# Minibinder design against a cytochrome c oxidase subunit

The target is a subunit of cytochrome c oxidase from malvids, and the sequence used here may cover only one domain of it.

Target sequence: MADAIELKTAPADFRFPTTNQTRHCFTRYIEFHRCLAAKGEESNQCEKFAKYYRSLCPGEWIDKWNEQRENGTFPGPL

The site is mostly helical and has two parts. One runs from T19 to R28 and presents polar and basic side chains. The other runs from K51 to L56 and offers a further positive charge beside the hydrophobic surfaces of Y52 and L56.

The starting design is an 89-residue minibinder: MSEEERKAFANAIVAQAMKEAKYFFEKYGFTAKQIARLKKYAYSLFDNLDKEDLSASEIEEKVMDEFYDEVAEFVYDKKQEMKEAKKNQ

This is the structural model for those sequences.
């Protein structure tokens, strides 16, 4: 049944065909913003998380998530 | 966990990490040497984490997280190279 899960229902992004690849991007986005909350918005101790999510995430997802955070509708644990 | 189970578990985790990263290897043109180095790194991550008091699920998650940080480093470098190439055109 693992084959039935892969891209069968609704591919959100063809560049990231598996849930694990999507999760690695999303997790680092969350960790960055949690880190800023813990250490301060001007801290440079969180920059590695930003480096990683910017490398792994499509820009469109980042833009969408940034808007959702501003609007209070972000689905992640922030 | 028996030594045989531990070896099979390590092989499975590393195989999965390499499989999930294949998209990035192809998109950003990772060399065979870079891919081999990443595979070796994944095994070293497992070995270090296996020494800790962690569940199998925790080891898998941490190996995957650390491995993907290293993949992200390579992707970042490739993107910077592409950015510099455009600036020099």
């Amino acid at each position: 049944m693992a084959d039935a899960i892969e891209l069968k229902t609704a591919p959100a992004d063809f560049r990231f065909p598996t849930t694990n690849q999507t999760r690695h991007c999303f997790t680092r986005y969350i960790e960055f913003h949690r880190c800023l909350a813990a250490k301060g918005e001007e801290s440079n101790q969180c920059e590695k998380f930003a480096k990683y999510y910017r490398s792994l995430c499509p820009g469109e997802w980042i833009d969408k998530w940034n808007e959702q955070r501003e609007n209070g509708t972000f689905p992640g644990p922030l | 966990m028996s030594e045989e189970e531990r070896k099979a578990f390590a092989n499975a985790i590393v195989a999965q990490a390499m499989k999930e990263a294949k998209y990035f290897f192809e998109k950003y043109g990772f060399t065979a040497k870079q891919i081999a180095r990443l595979k070796k790194y994944a095994y070293s991550l497992f070995d270090n984490l296996d020494k800790e008091d962690l569940s199998a699920s925790e080891i898998e998650e941490k190996v995957m997280d650390e491995f993907y940080d290293e993949v992200a480093e390579f992707v970042y470098d490739k993107k910077q190279e592409m950015k510099e190439a455009k600036k020099n055109q």

Its helix 3 makes most of the contacts, with help from helix 1. Each step applies one or more substitutions to the current lead, meaning the best design so far, and is compared with it. All structures here are generated by a model, and all effects on binding are predicted from them rather than measured.

## Step 1: D69F

Binder D69, on helix 3, forms a salt bridge with target R28 and rests against Y52. Introducing D69F is predicted to lower affinity sharply.

The variant cannot be placed on the target with confidence, so its contacts are unknown. Phenylalanine has no charge to pair with the arginine, and its ring may also be too bulky for the space.

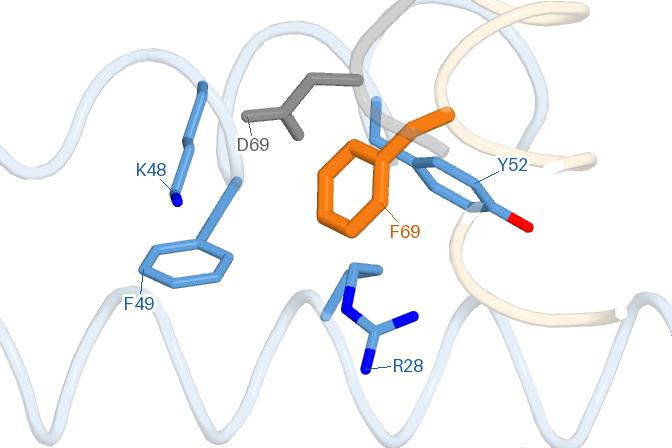
Close-up of D69F, with the old side chain in gray, the new one in orange, and target R28, K48, F49 and Y52 in blue. In every panel, a dashed line is a polar contact in that particular model; a bond that most other predictions lack is treated as absent in the text.

## Step 2: Y68H, E73F and K79E

On binder helix 3, Y68 lies against target H24 and L56, E73 pairs with target K51 and hydrogen-bonds to Y52, and K79 hydrogen-bonds to the target backbone at R54 and S55. If the binder acquires Y68H, E73F and K79E, the complex is expected to be much less stable.

No reliable pose emerges. E73F removes a charge pair and K79E removes a hydrogen-bond donor, both plausible costs, but the three effects cannot be separated.

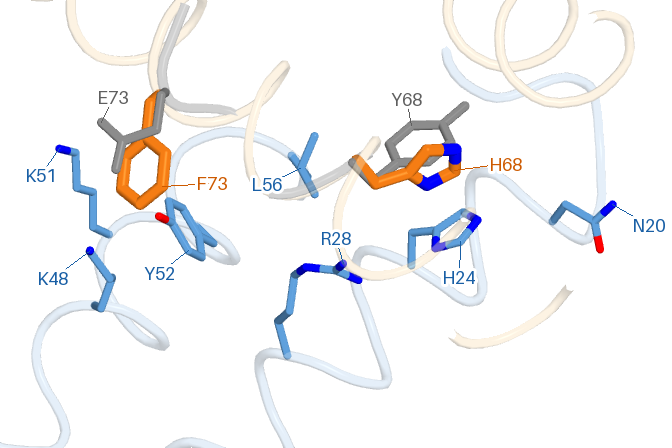
Y68H and E73F, laid onto the earlier design's pose, near target H24, K51, Y52 and L56.

## Step 3: Y76M

Binder Y76, on helix 3, leans on target K51. The predicted change in binding for Y76M is a large decrease.

The model finds no convincing placement for this variant. A flat aromatic ring can support the hydrocarbon stem of a lysine, and a flexible methionine may do that poorly.

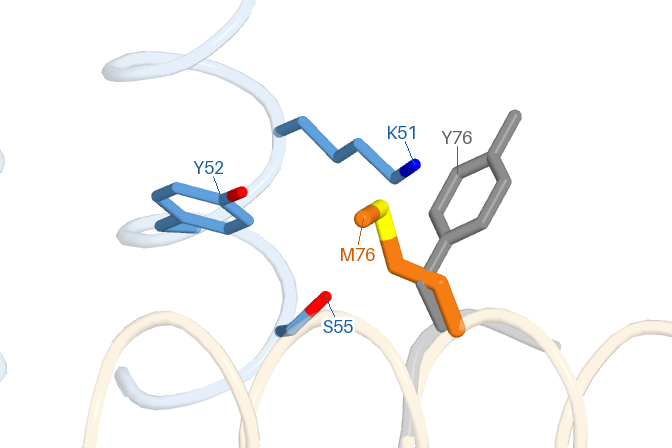
Y76M, laid onto the earlier design's pose, beside target K51, Y52 and S55.

## Step 4: E20H, Y68F and D69A

Binder E20, on helix 1, hydrogen-bonds to target N20. Binder Y68 touches target H24 and L56, while binder D69 pairs with target R28. Introducing E20H, Y68F and D69A greatly lowers the predicted affinity.

The resulting pose is too uncertain to interpret. Losing two acidic groups beside a basic site may be responsible, though this step isolates none of the substitutions.

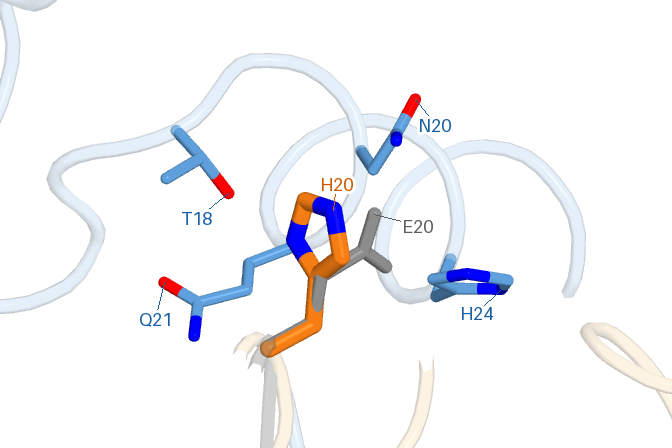
E20H, laid onto the earlier design's pose, with target T18, N20, Q21 and H24.

## Step 5: Y68F

Y68F alone removes the hydroxyl from the binder ring that meets target H24 and L56. With this substitution, the complex is predicted to be more stable, and the variant becomes the current lead.

F68 sits against target H24. No added contact explains the gain, but a plain ring may avoid the cost of partly burying a hydroxyl. The loss in step 4 therefore probably involves E20H, D69A or both.

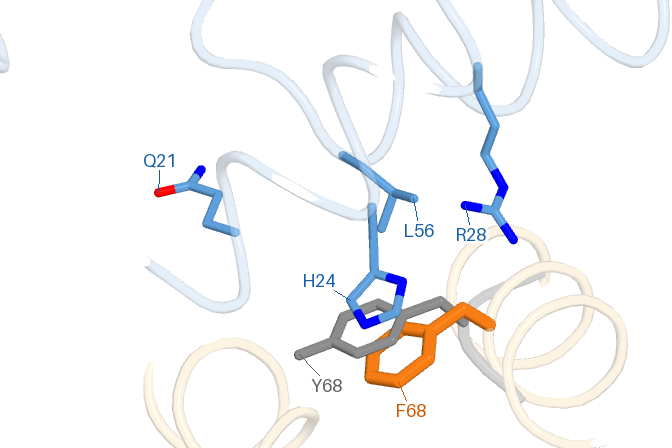
Y68F among target Q21, H24, R28 and L56.

## Step 6: D69L

D69L puts a leucine in place of the binder aspartate that pairs with target R28 and touches Y52. The computed effect on binding is a large decrease.

L69 contacts both target residues but cannot form a salt bridge. Binder D65 pairs with R28 instead, and binder M64 reaches target H24, without making up the loss. Together with D69F, this suggests that hydrophobic contact cannot replace the carboxylate here.

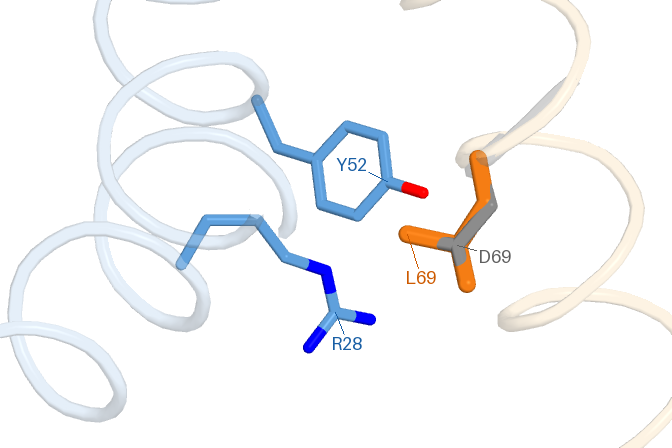
D69L beside target R28 and Y52, with the old binder laid onto the new pose.

## Step 7: Y23K, F24Y and M64L

On binder helix 1, Y23 touches target Q21, and F24 touches target Q21 and L56. On helix 3, M64 only grazes target R23 and R28. Introducing Y23K, F24Y and M64L is predicted to raise affinity greatly, and all three join Y68F in the current lead.

The binder shifts on the target. K23 keeps the Q21 contact, Y24 rests on L56 and hydrogen-bonds to its backbone, and L64 meets target N20. Binder E20 trades a hydrogen bond to target H24 for bonds to N20 and contact with T19, while binder D65 loses its backbone hydrogen bond to target R28. The new tyrosine hydroxyl and the reseated E20 may both help, but no single substitution can be credited.

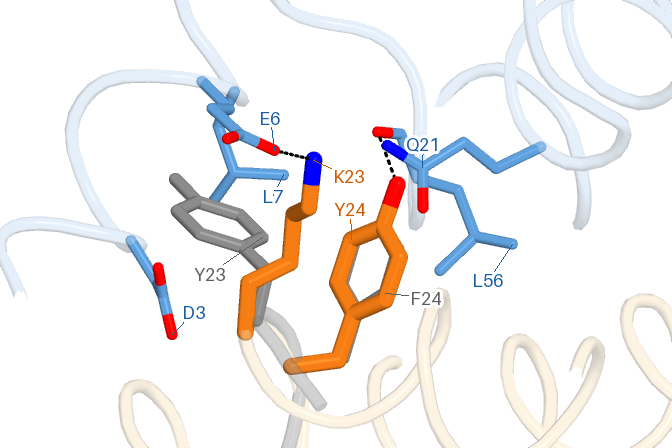
F24Y and Y23K near target E6, L7, Q21 and L56, with the old binder laid onto the new pose.

## Step 8: K87R

Binder K87, near the end of helix 3, has no lasting contact with the target. If the binder acquires K87R, the complex is expected to be about as stable as before.

R87 makes no steady contact either, which probably explains the neutral result. The substitution is not carried forward.

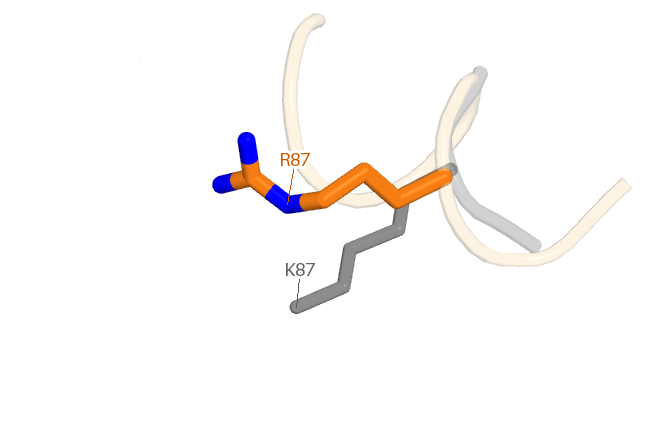
K87R, with no target residue close enough to draw.

## Step 9: K23Y, Y24K and K79Q

Binder K23 touches target Q21. Binder Y24 hydrogen-bonds to the target backbone at L56, and binder K79 does so at R54 and S55. For K23Y, Y24K and K79Q together, predicted binding falls steeply.

The pose moves, and although K24 keeps the interactions with L56, Y23 has no steady partner and Q79 only brushes S55. Binder E20 and F68 also lose contacts around target T19 and N20. Loosening at both ends of the site is a likely cause.

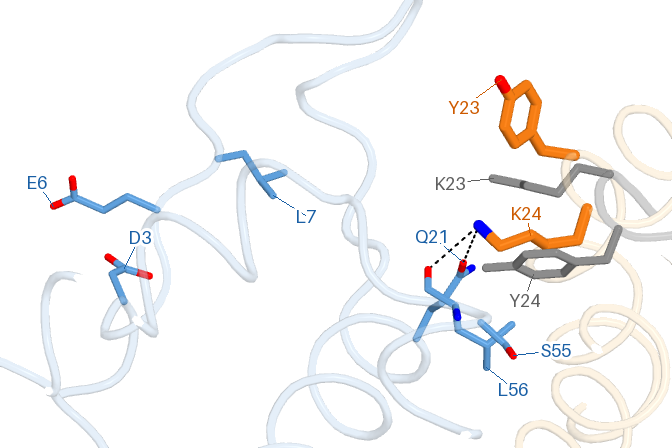
Y24K and K23Y near target E6, L7, Q21, S55 and L56.

## Step 10: E20I, F68W and A72L

In the current lead, E20 hydrogen-bonds to target N20 and Q21, F68 nestles among target N20, Q21, H24 and L56, and A72 on helix 3 faces target Y52 and L56. Introducing E20I, F68W and A72L greatly lowers the modelled affinity.

No dependable structure of the complex results. Isoleucine cannot make the glutamate's side-chain hydrogen bonds, and the two enlarged residues may crowd the middle of the interface.

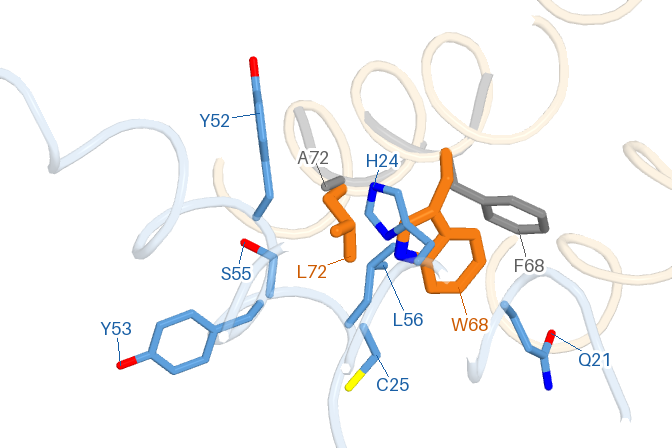
F68W and A72L, laid onto the earlier design's pose, with target Q21, H24, Y52 and L56.

## Step 11: N11D

Binder N11, on helix 1, does not steadily touch the target. With N11D, the predicted stability of the complex is essentially unchanged, and the current lead keeps N11.

D11 finds no partner either. Negative charge added away from the interface seems to offer little, even against a basic site.

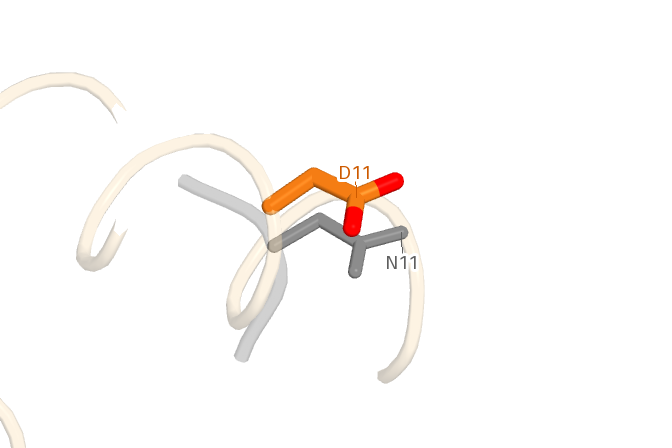
N11D, with no target residue near enough to show.

## Step 12: V75F

Binder V75, on helix 3, sits against target S55 and L56. The predicted change in binding for V75F is a large decrease.

F75 keeps only the S55 contact, and binder K79 loses its hydrogen bond to the S55 backbone. The ring probably fits poorly and disturbs the lysine one helical turn away.

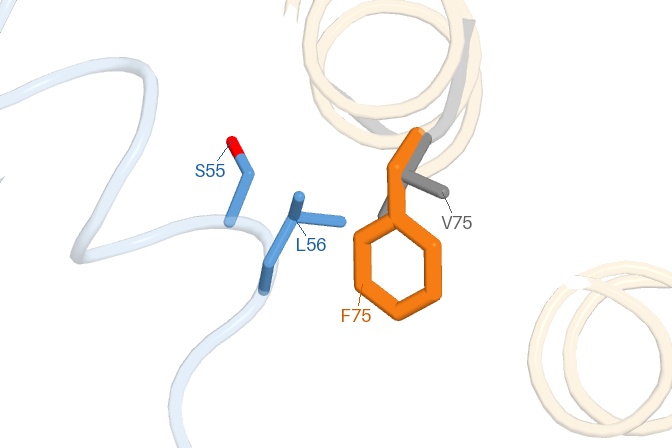
V75F beside target S55 and L56.

## Step 13: A72V

Binder A72 places its methyl group against target Y52 and L56. Introducing A72V is predicted to weaken affinity severely.

V72 now touches target K51 and S55 as well, and binder K23 reaches target E6. However, binder V75 loses contact with S55 and L56, and binder Y24 loses its bond to the L56 backbone. Valine seems to act as a wedge, gaining contacts at its neighbours' expense.

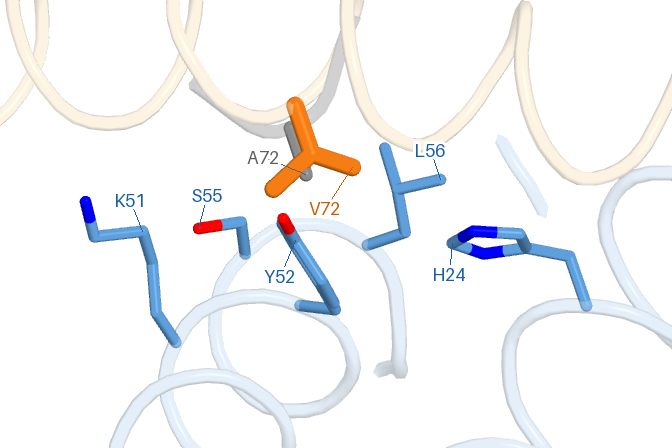
A72V among target H24, K51, Y52, S55 and L56.

## Step 14: V75M

V75M replaces the binder valine on target S55 and L56 with a longer, flexible side chain. The complex is expected to be much less stable as a result.

M75 keeps both contacts, but binder K79 loses its bond to the target R54 backbone. As with phenylalanine, a larger residue at position 75 appears to unsettle K79, although this modest change in contacts may not explain the whole loss.

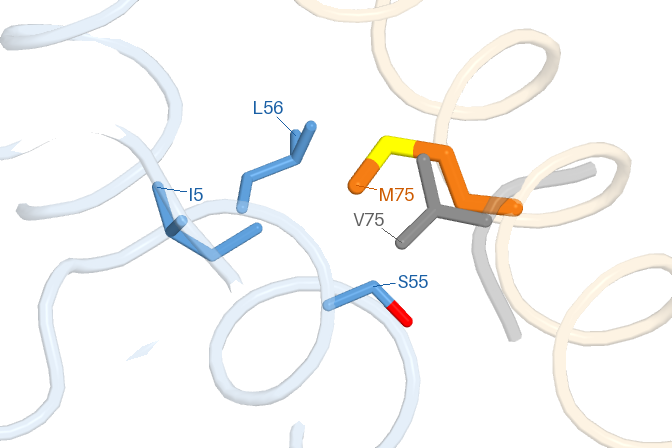
V75M with target I5, S55 and L56.

## Step 15: E20D, F68S and A72S

Binder E20 engages target T19, N20 and Q21. Binder F68 spans target N20, Q21, H24 and L56, and binder A72 meets target Y52 and L56. Computed binding drops heavily with E20D, F68S and A72S.

D20 still hydrogen-bonds to N20 and Q21 but no longer reaches T19. S68 touches only H24, while S72 keeps the alanine's partners. Loss of the ring, a shorter acid and a polar group facing a hydrophobic surface could each contribute.

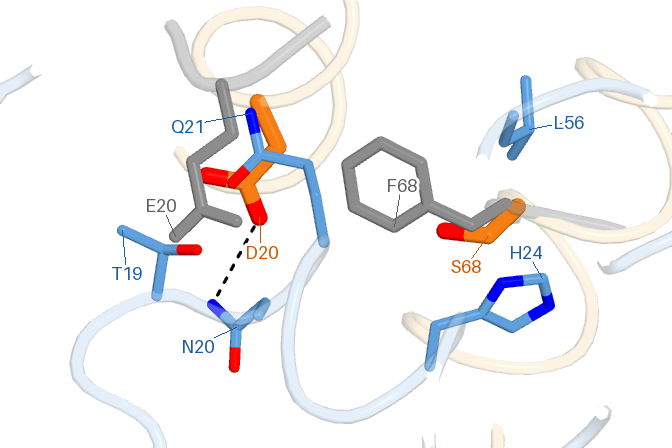
E20D and F68S with target T19, N20, Q21, H24 and L56.

## Step 16: K23V, K27I and A72W

On binder helix 1, K23 touches target Q21 and K27 has no steady partner. Binder A72 faces target Y52 and L56. Introducing K23V, K27I and A72W sharply lowers the predicted affinity.

The model cannot settle on a pose. Since even valine is costly at position 72, tryptophan is the natural suspect, though the two lysine replacements are not tested separately.

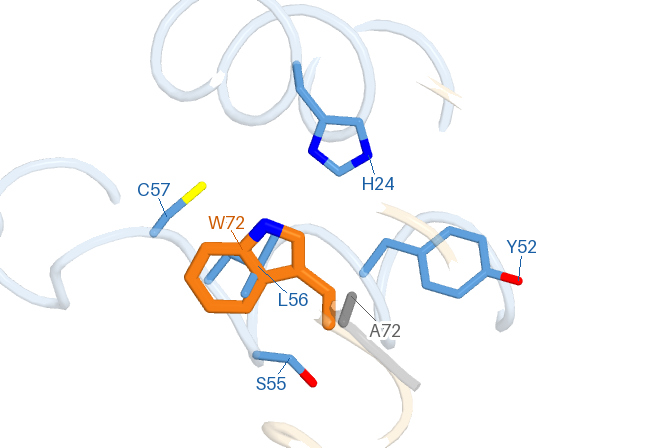
A72W, laid onto the earlier design's pose, among target H24, Y52, S55, L56 and C57.

## Step 17: F68Q

Binder F68 links the two parts of the site through target N20, Q21, H24 and L56. If the binder acquires F68Q, the complex is predicted to be less stable.

Q68 retains only H24. Binder E20 loses its contact with target T19 and its bond to the Q21 backbone, and binder E61 parts from target R23. A flexible amide probably cannot fill the space as the ring does.

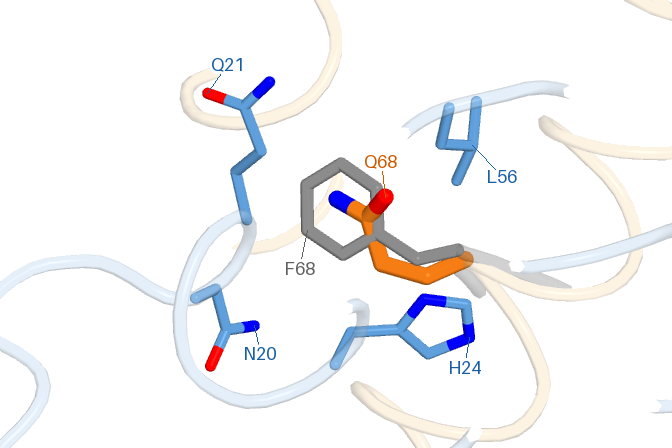
F68Q among target N20, Q21, H24 and L56.

## Step 18: F68W

F68W enlarges the binder ring that lies among target N20, Q21, H24 and L56. The predicted change in binding is a decrease.

W68 keeps all of these but N20. Binder E20 loses a hydrogen bond to target N20, binder D69 loses its backbone bond to target H24, and binder E61 leaves target R23. Aromatic character alone is apparently not enough, as the extra bulk seems to displace nearby contacts.

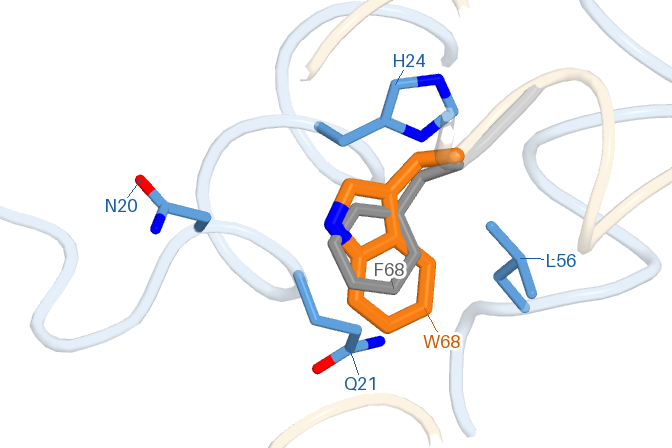
F68W among target N20, Q21, H24 and L56.

## Step 19: E20L, D69E and K79I

Binder E20 hydrogen-bonds to target N20 and Q21, binder D69 bonds to target H24 and pairs with R28, and binder K79 holds the target backbone at R54 and S55. Introducing E20L, D69E and K79I is predicted to lower affinity greatly.

There is no trustworthy pose to inspect. Leucine and isoleucine remove hydrogen-bonding groups at opposite ends of the interface, which could be enough. D69E keeps the charge, and the effect of its added length remains unknown.

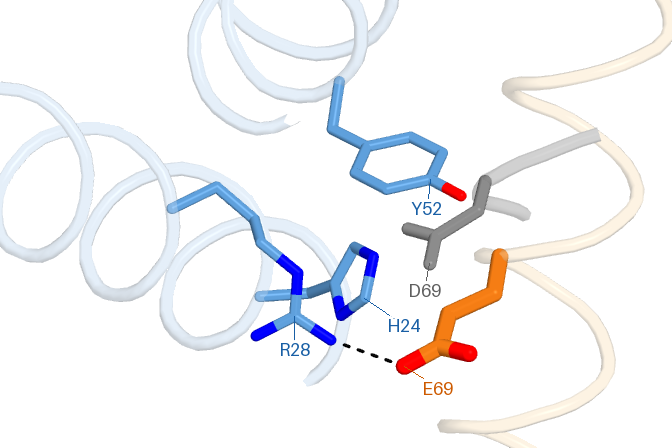
D69E beside target H24, R28 and Y52.

## The final design

The best design is the lead from step 7, which carries Y23K, F24Y, M64L and Y68F. It is predicted to bind far better than the starting design, and its interface is modelled with confidence.

Final sequence: MSEEERKAFANAIVAQAMKEAKKYFEKYGFTAKQIARLKKYAYSLFDNLDKEDLSASEIEEKVLDEFFDEVAEFVYDKKQEMKEAKKNQ

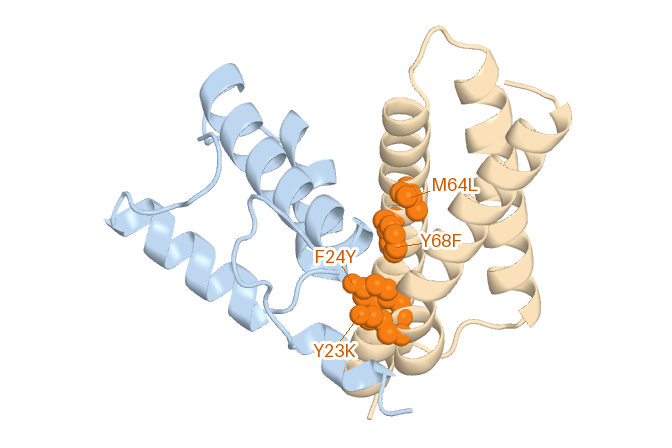
The whole final complex, with the target in pale blue, the binder in pale orange and the side chains that differ from the start as orange spheres.

## What this target wants from a binder

The predictions favor a closely fitted nonpolar centre on binder helix 3. Phenylalanine at position 68 does better than tyrosine, glutamine or tryptophan. Position 72 suits alanine against target Y52 and L56, position 75 suits a compact valine against target S55 and L56, and position 76 prefers tyrosine to methionine beside target K51.

Around that centre, the favored design matches the target's polar groups. Binder D69 pairs with target R28, the charge pair best supported by single substitutions. Binder E73 and D65 pair with target K51 and R23 respectively, while binder E20, Y24 and K79 hydrogen-bond to the target backbone. None of these is tested alone, and K23, Y24 and L64 are favored as a set.

The predictions argue against extra bulk at 72 or 75, hydrophobic residues at 69, and removing several polar contacts at once. The substitutions tried away from the interface, at 11 and 87, make little predicted difference.